# Minibinder variants against a putative gamma-glutamylcyclotransferase

The target was a putative gamma-glutamylcyclotransferase from Hypocreomycetidae.

Target sequence: MSGDYTAFFYGTLMVPEVFFTVTLNTASPPKALSDLYAFCPAVLKDHARHRVVHEDYPGVIAEQGHSVLGVFATGLTEANLEKLDLFEGPEYQRQSVSVTVLDKNGKEVKEVKTNTYIFIDADLLEKREWDIEEFKSEKLSMWTRNEFVFEGCLVPANVKTNST

Starting binder: MSRKARVLRRLIEDLIRAIADEPGTDEAMEELAEGARAIRDDGSEETLRRVAELVDRLLERYRERQGEMRDSLRALRRVFYEEQ

A model of the two together, with the target as the first chain:
């Protein structure tokens, strides 16, 4: 058992202020606290992100052949996951999935097993999926402007890798 | 994460939040962040004890400024003594 938990986020928790409000009870924690967490872009394959009917937020379900671009977060504690579970509430269930971590150029770096929040009631999801190309366009722009997402997850070209 | 590691991590978070707005605390906050990374990366008893000593020292340094740190210091020492 490591002292480090991880998760994949694909909606509002990708916004740093939301994540820290939930996990640390402040939208703007001191840098010494925020630096304990790392965030990098990642892809959840064979899943699709749908809009929740009548809401502005998404739900993700398993759906072969589709992919979801989001954020892979590390440095979480068990207490952080408990707070995230409460925040997500009864519409989502935390499940173990595999995600592909990307570098700053969008290149696949490694595949890791992690936690994510799967939407429970597919009947409450719009049948069409979110356009992954539209999301990647908006998401990449936000990521290049939001240096926080990249600070802890940059994979240096000639430094340690997640190899053996 | 062991019970000791979880207590230390929580105390580190509380301490960083308590002193973040005070002048002259940059070095202490860096030491605390390094301590949190160390116990996350290495759960050995030796590492936990070293970080507990760091947290104890910093809680003592700042306890007159923050009344809540008296309770944190007692909690740290209680957990430490359970292993003796």
């Amino acid at each position: 058992m490591s002292g480090d938990y991880t998760a994949f986020f694909y909606g509002t928790l990708m916004v740093p202020e939301v994540f820290f409000t939930v996990t640390l009870n402040t939208a703007s924690p001191p840098k010494a606290l925020s630096d304990l967490y790392a965030f990098c872009p990642a892809v959840l394959k064979d899943h699709a992100r749908h809009r929740v009917v009548h809401e502005d937020y998404p739900g993700v379900i398993a759906e072969q052949g589709h992919s979801v671009l989001g954020v892979f977060a590390t440095g979480l504690t068990e207490a952080n996951l408990e707070k995230l579970d409460l925040f997500e509430g009864p519409e989502y269930q935390r499940q173990s999935v595999s995600v592909t971590v990307l570098d700053k150029n969008g290149k696949e770096v490694k595949e890791v097993k992690t936690n994510t929040y799967i939407f429970i009631d597919a009947d409450l999801l719009e049948k069409r999926e979110w356009d992954i190309e539209e999301f990647k366009s908006e998401k990449l722009s936000m990521w290049t402007r939001n240096e926080f997402v990249f600070e802890g997850c940059l994979v240096p070209a000639n430094v340690k890798t997640n190899s053996t | 994460m062991s019970r000791k590691a979880r207590v230390l991590r929580r105390l580190i978070e509380d301490l960083i939040r308590a002193i973040a707005d005070e002048p002259g605390t940059d070095e202490a906050m860096e030491e605390l962040a390094e301590g949190a990374r160390a116990i996350r990366d290495d759960g050995s008893e030796e590492t936990l004890r070293r970080v507990a000593e760091l947290v104890d020292r910093l809680l003592e340094r700042y306890r007159e400024r923050q009344g809540e740190m008296r309770d944190s210091l007692r909690a740290l020492r209680r957990v430490f003594y359970e292993e003796q």

All structures, and all gains and losses in binding, were computed estimates rather than measurements.

## 1. I16V, R40K

For predicted binding, I16V with R40K was very harmful. In the starting binder, Ile16 on helix 1 lay against target Pro30, Ala32 and Leu33, and Arg40 on helix 2 met target Asp4. The variant could not be placed reliably. Valine may have underfilled the nonpolar patch, though lysine could also have contributed. The start remained the current lead.

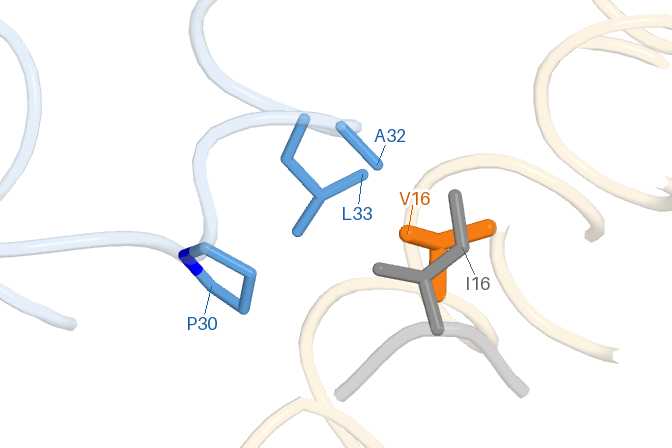
I16V overlaid on the earlier pose, with the old side chain gray, the new one orange, and target Pro30, Ala32 and Leu33 blue. Each close-up shows one of several predicted models, with close polar atoms joined by dashes; the text counts only contacts that most of the models share.

## 2. I16Y, T25A

I16Y with T25A likely made a far poorer binder than the current lead. No dependable binding position emerged. Binder Thr25, on helix 2, had made no lasting target contact, so the likelier cause was a bulky tyrosine crowding the space beside target Pro30 and Leu33.

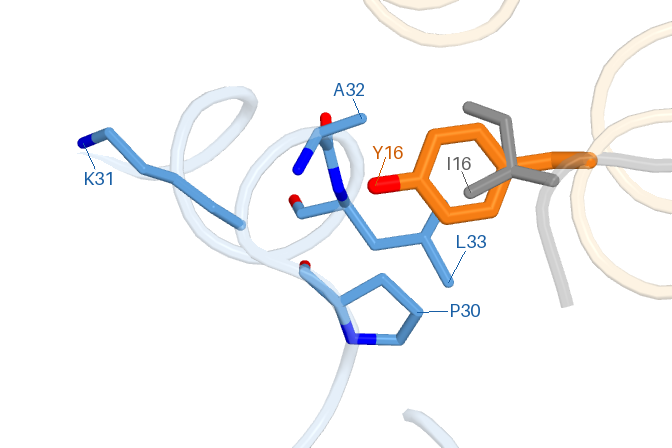
I16Y overlaid on the earlier pose, beside target Pro30, Lys31, Ala32 and Leu33.

## 3. E13L, I16Y

Here E13L and I16Y were examined, and modelled binding was greatly diminished. Both helix 1 positions had touched target Leu33, but the variant's placement was uncertain. Any nonpolar contact that leucine might have offered was apparently too little to accommodate tyrosine at position 16.

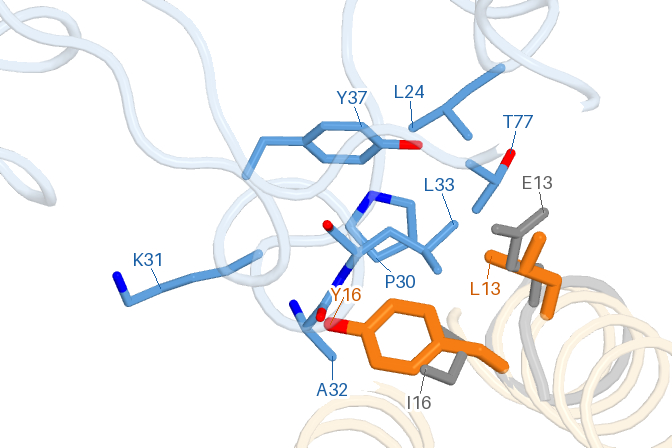
E13L and I16Y overlaid on the earlier pose, near target Pro30, Leu33 and Tyr37.

## 4. I16L, R37E

For the I16L, R37E variant, predicted affinity declined steeply, and no convincing complex formed. Binder Arg37, on helix 2, had only grazed target Leu36. Leucine matches isoleucine in size but branches differently, so shape may have mattered at position 16, although the charge reversal at 37 was another possible cause.

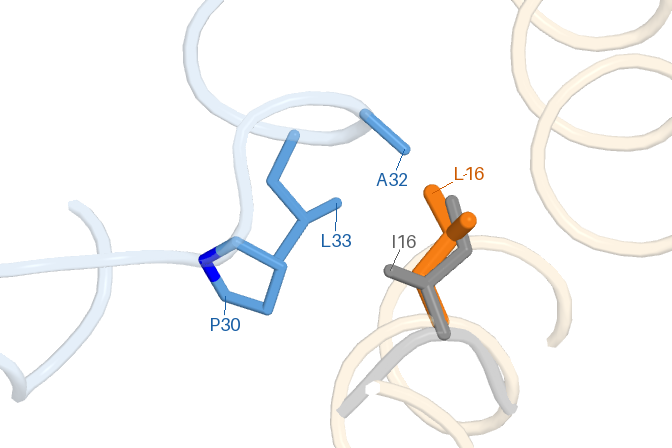
I16L overlaid on the earlier pose, beside target Pro30, Ala32 and Leu33.

## 5. E13N, R17L

For computed binding, E13N with R17L was highly beneficial. Both helix 1 positions kept their contact with target Leu33. Binder Asn13 added a hydrogen bond to target Tyr37, and binder Leu17 reached target Leu24. Elsewhere, binder Arg9 gained a hydrogen bond to the target's Gly75 backbone, and binder Met1 and Met29 picked up target Asp4 and Pro30, respectively. Binder Ile16 lost target Ala32.

A neutral amide and a hydrocarbon side chain plausibly suited this leucine patch better than two charged residues. The variant became the current lead.

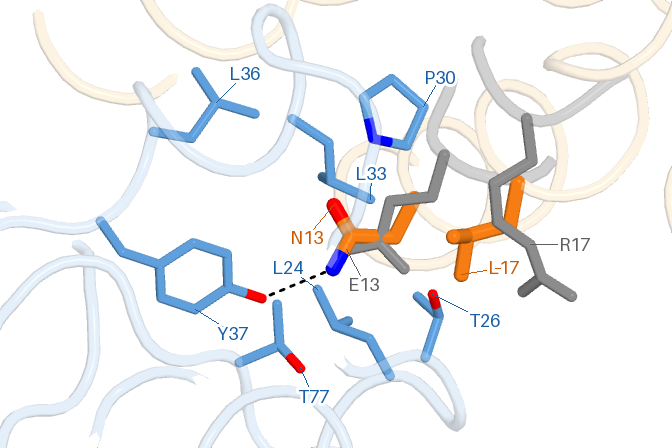
E13N and R17L near target Leu24, Leu33 and Tyr37.

## 6. N13E, M29V

N13E with M29V likely gave a much weaker binder than the current lead. Binder Asn13 had bonded to target Tyr37, and Met29 on helix 2 had rested on target Pro30. The variant had no trustworthy pose. Either the restored charge or the shorter, branched valine could have been responsible.

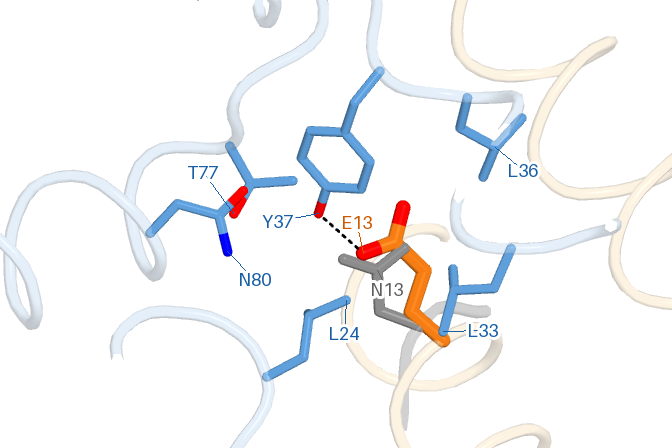
N13E near target Leu33, Leu36 and Tyr37.

## 7. A20P, A36R

This variant combined A20P and A36R, which sharply reduced expected binding. Binder position 20 lost target Pro30. Arg36, on helix 2, kept alanine's contact with target Leu36, formed a salt bridge with target Asp4, and hydrogen-bonded to the target's Tyr37 and Gly75 backbone.

Meanwhile, binder Arg9 lost target Leu36 and Gly75, suggesting that the new arginine displaced it. Proline, which lacks a backbone NH, may also have distorted helix 1.

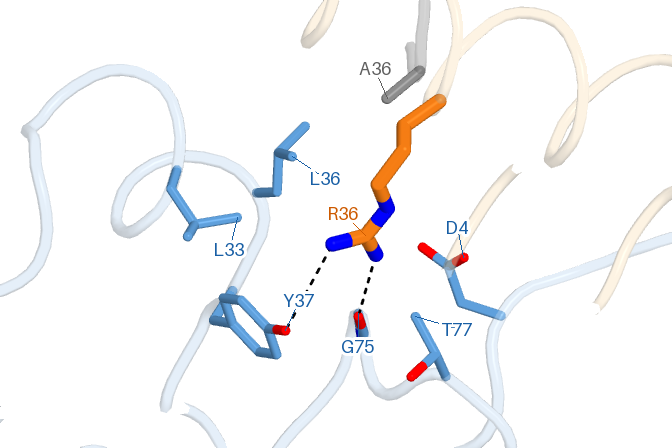
A36R near target Asp4, Leu36, Tyr37 and Gly75.

## 8. R40E

With R40E alone, computed affinity fell heavily. Binder Arg40 had lain against target Asp4, whereas glutamate only brushed target Ser2 and Gly3. Repulsion between the two acidic side chains was a reasonable explanation.

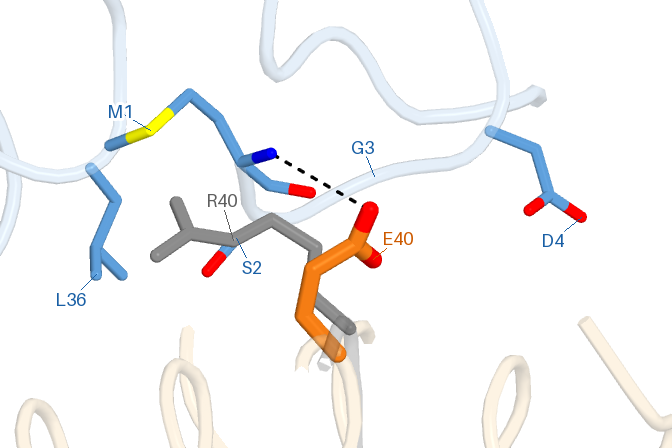
R40E beside target Ser2, Gly3 and Asp4.

## 9. L17S

L17S was very damaging to predicted binding. Binder Leu17 had spanned target Leu24 and Leu33, and with serine the binder found no reliable position. A small polar side chain presumably could not cover that patch, pointing to a major role for this leucine.

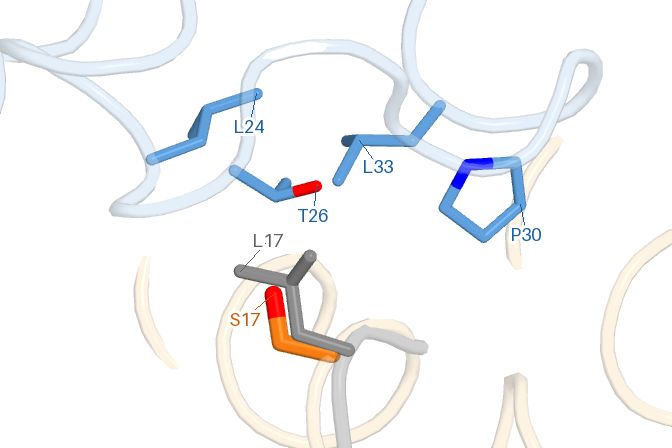
L17S overlaid on the earlier pose, near target Leu24 and Leu33.

## 10. L17E, M29V

A binder carrying L17E and M29V was predicted to be far poorer than the current lead. The original side chains had covered target Leu24, Leu33 and Pro30, while the variant's placement was unresolved. A charge beside the leucines was probably costly, but valine's share could not be separated.

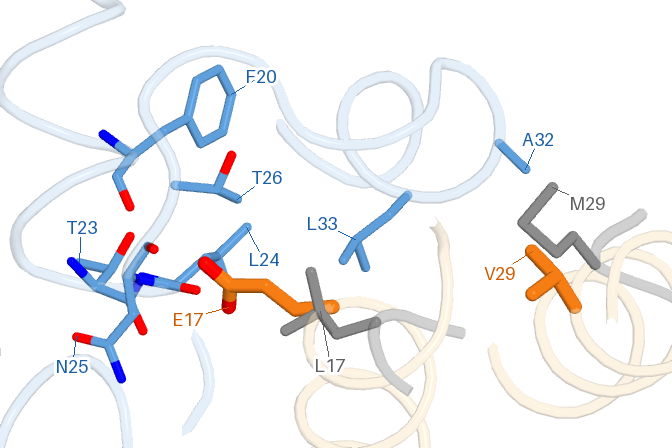
L17E and M29V overlaid on the earlier pose, near target Leu24, Ala32 and Leu33.

## 11. M1Q, L17Y

Here M1Q was paired with L17Y, and modelled binding was diminished. The binder shifted, and its loop residue 1 let go of target Gly3 and Asp4. Binder Tyr17 kept target Leu24 but traded Leu33 for Thr23, Asn25 and Lys83, with a backbone hydrogen bond to Asn25.

Binder Arg10 gained a salt bridge with target Glu82, but binder Arg9 lost target Leu36 and Gly75, and binder Asn13 lost target Leu33. The larger ring may have forced a less favorable fit, though M1Q could have contributed.

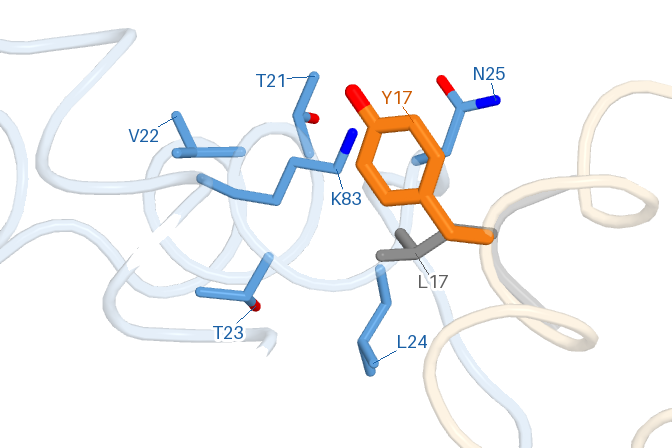
L17Y with the old binder overlaid on the new pose, near target Thr23, Leu24, Asn25 and Lys83.

## 12. M29L

For the M29L variant, predicted affinity declined. Binder Met29 had reached target Pro30, but leucine merely skimmed target Ala32. Since both side chains are nonpolar, methionine's length and flexibility probably made the difference.

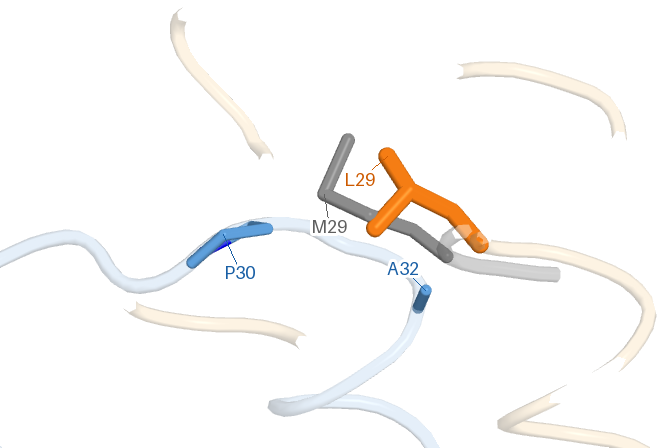
M29L beside target Pro30 and Ala32.

## 13. R10E

For expected binding, R10E was beneficial. Arg10, on binder helix 1, had made only marginal contact with target Ala79. Glutamate settled against target Thr77 and hydrogen-bonded to it and to the backbones of target Glu78 and Ala79. Those residues appeared to begin a helix, where exposed NH groups would suit a carboxylate. This variant became the current lead.

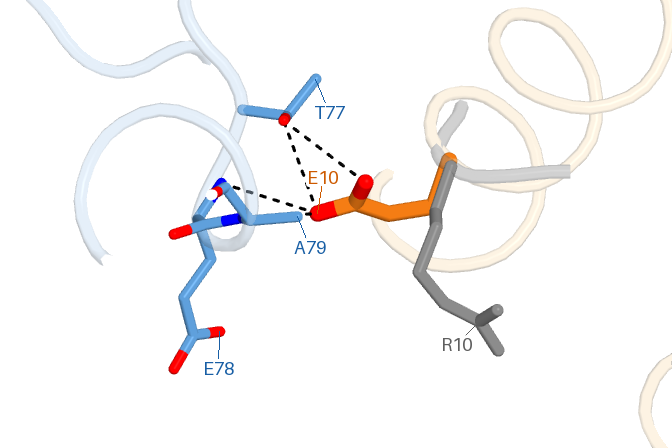
R10E beside target Thr77, Glu78 and Ala79.

## 14. R6M, R9F

R6M with R9F likely produced a much poorer binder than the current lead. On helix 1, Met6 preserved arginine's contact with target Tyr5. Binder Phe9 kept target Thr77 but lost Leu36 and the Gly75 hydrogen bond, which its ring could not donate.

Hydrogen bonds from binder Glu10 to target Thr77 and Ala79, and from binder Asn13 to target Tyr37, also disappeared. Arg9 may therefore have supported a wider polar network, although neither edit was tested alone.

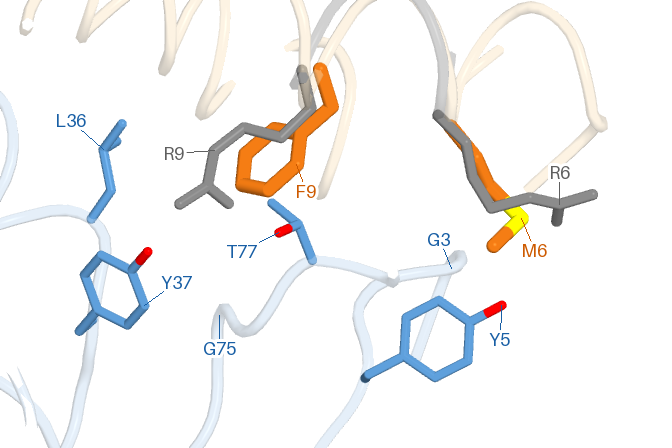
R6M and R9F near target Tyr5, Leu36, Gly75 and Thr77.

## 15. M29E, R40L

When M29E and R40L were examined together, computed binding dropped greatly. Binder Glu29 scarcely reached target Pro30, where methionine had rested. Binder Leu40 met target Gly3 and Asp4, whereas arginine in the current lead had only grazed target Ser2. Lost nonpolar contact at 29, lost positive charge at 40, or both may have outweighed that closer approach.

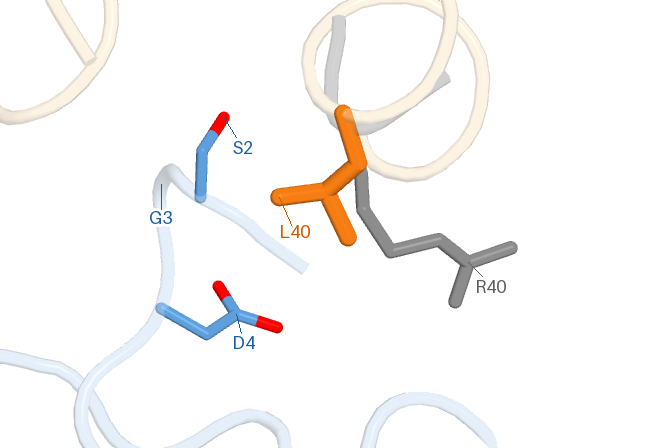
R40L beside target Ser2, Gly3 and Asp4.

## 16. E34D, L76Y

For the E34D, L76Y variant, predicted affinity improved. Neither binder position, on helices 2 and 4 respectively, held a consistent target contact before or after, so their own contacts did not explain the gain. Elsewhere, binder Arg9 formed a salt bridge with target Asp4, and binder Glu10 and Arg37 settled against target Ala79 and Leu36, respectively. The effect may have been indirect, and both edits were kept.

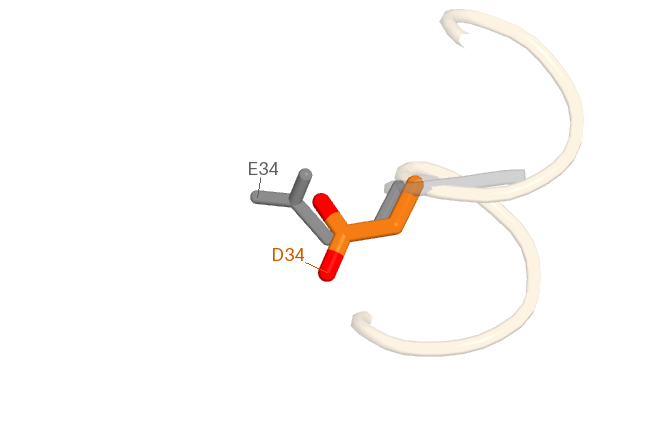
E34D, with no target residue near enough to be drawn.

## The best design

Variant 16 ranked highest, with predicted binding far better than the start's. It carried R10E, E13N, R17L, E34D and L76Y.

Final binder: MSRKARVLRELINDLILAIADEPGTDEAMEELADGARAIRDDGSEETLRRVAELVDRLLERYRERQGEMRDSLRAYRRVFYEEQ

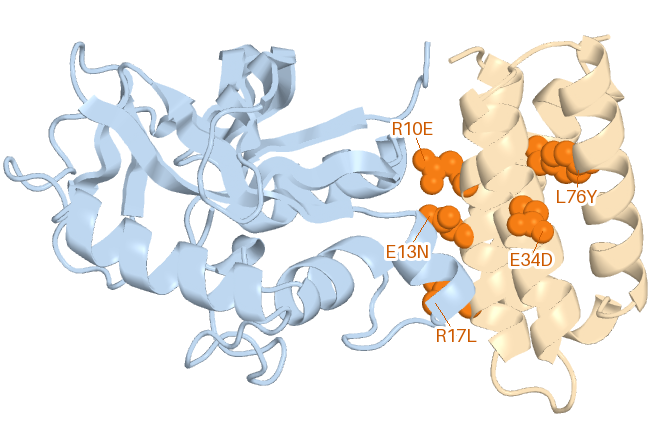
The final complex, with the target pale blue, the binder pale orange, and side chains that differ from the start as orange spheres.

## What the predictions favored

The predictions favored well-fitted nonpolar side chains over target Leu24, Pro30 and Leu33: leucine at binder position 17, methionine at 29 and probably isoleucine at 16, which was never edited alone. Small alanines at binder positions 20 and 36 sat against target Pro30 and Leu36.

Around that patch, they favored specific polar partners. Binder Asn13 bonded to target Tyr37, and binder Glu10 to the target's Thr77 to Ala79 stretch. Binder Arg9 and Arg40 both formed salt bridges with target Asp4 and hydrogen bonds to the target backbone in the final model.

The clearest things to avoid, each tested alone, were serine at binder position 17, leucine at 29 and glutamate at 40. Paired edits also argued, less directly, against an aromatic ring at 9, 16 or 17, an acid at 13, 17 or 29, proline at 20, and a bulky residue at 36.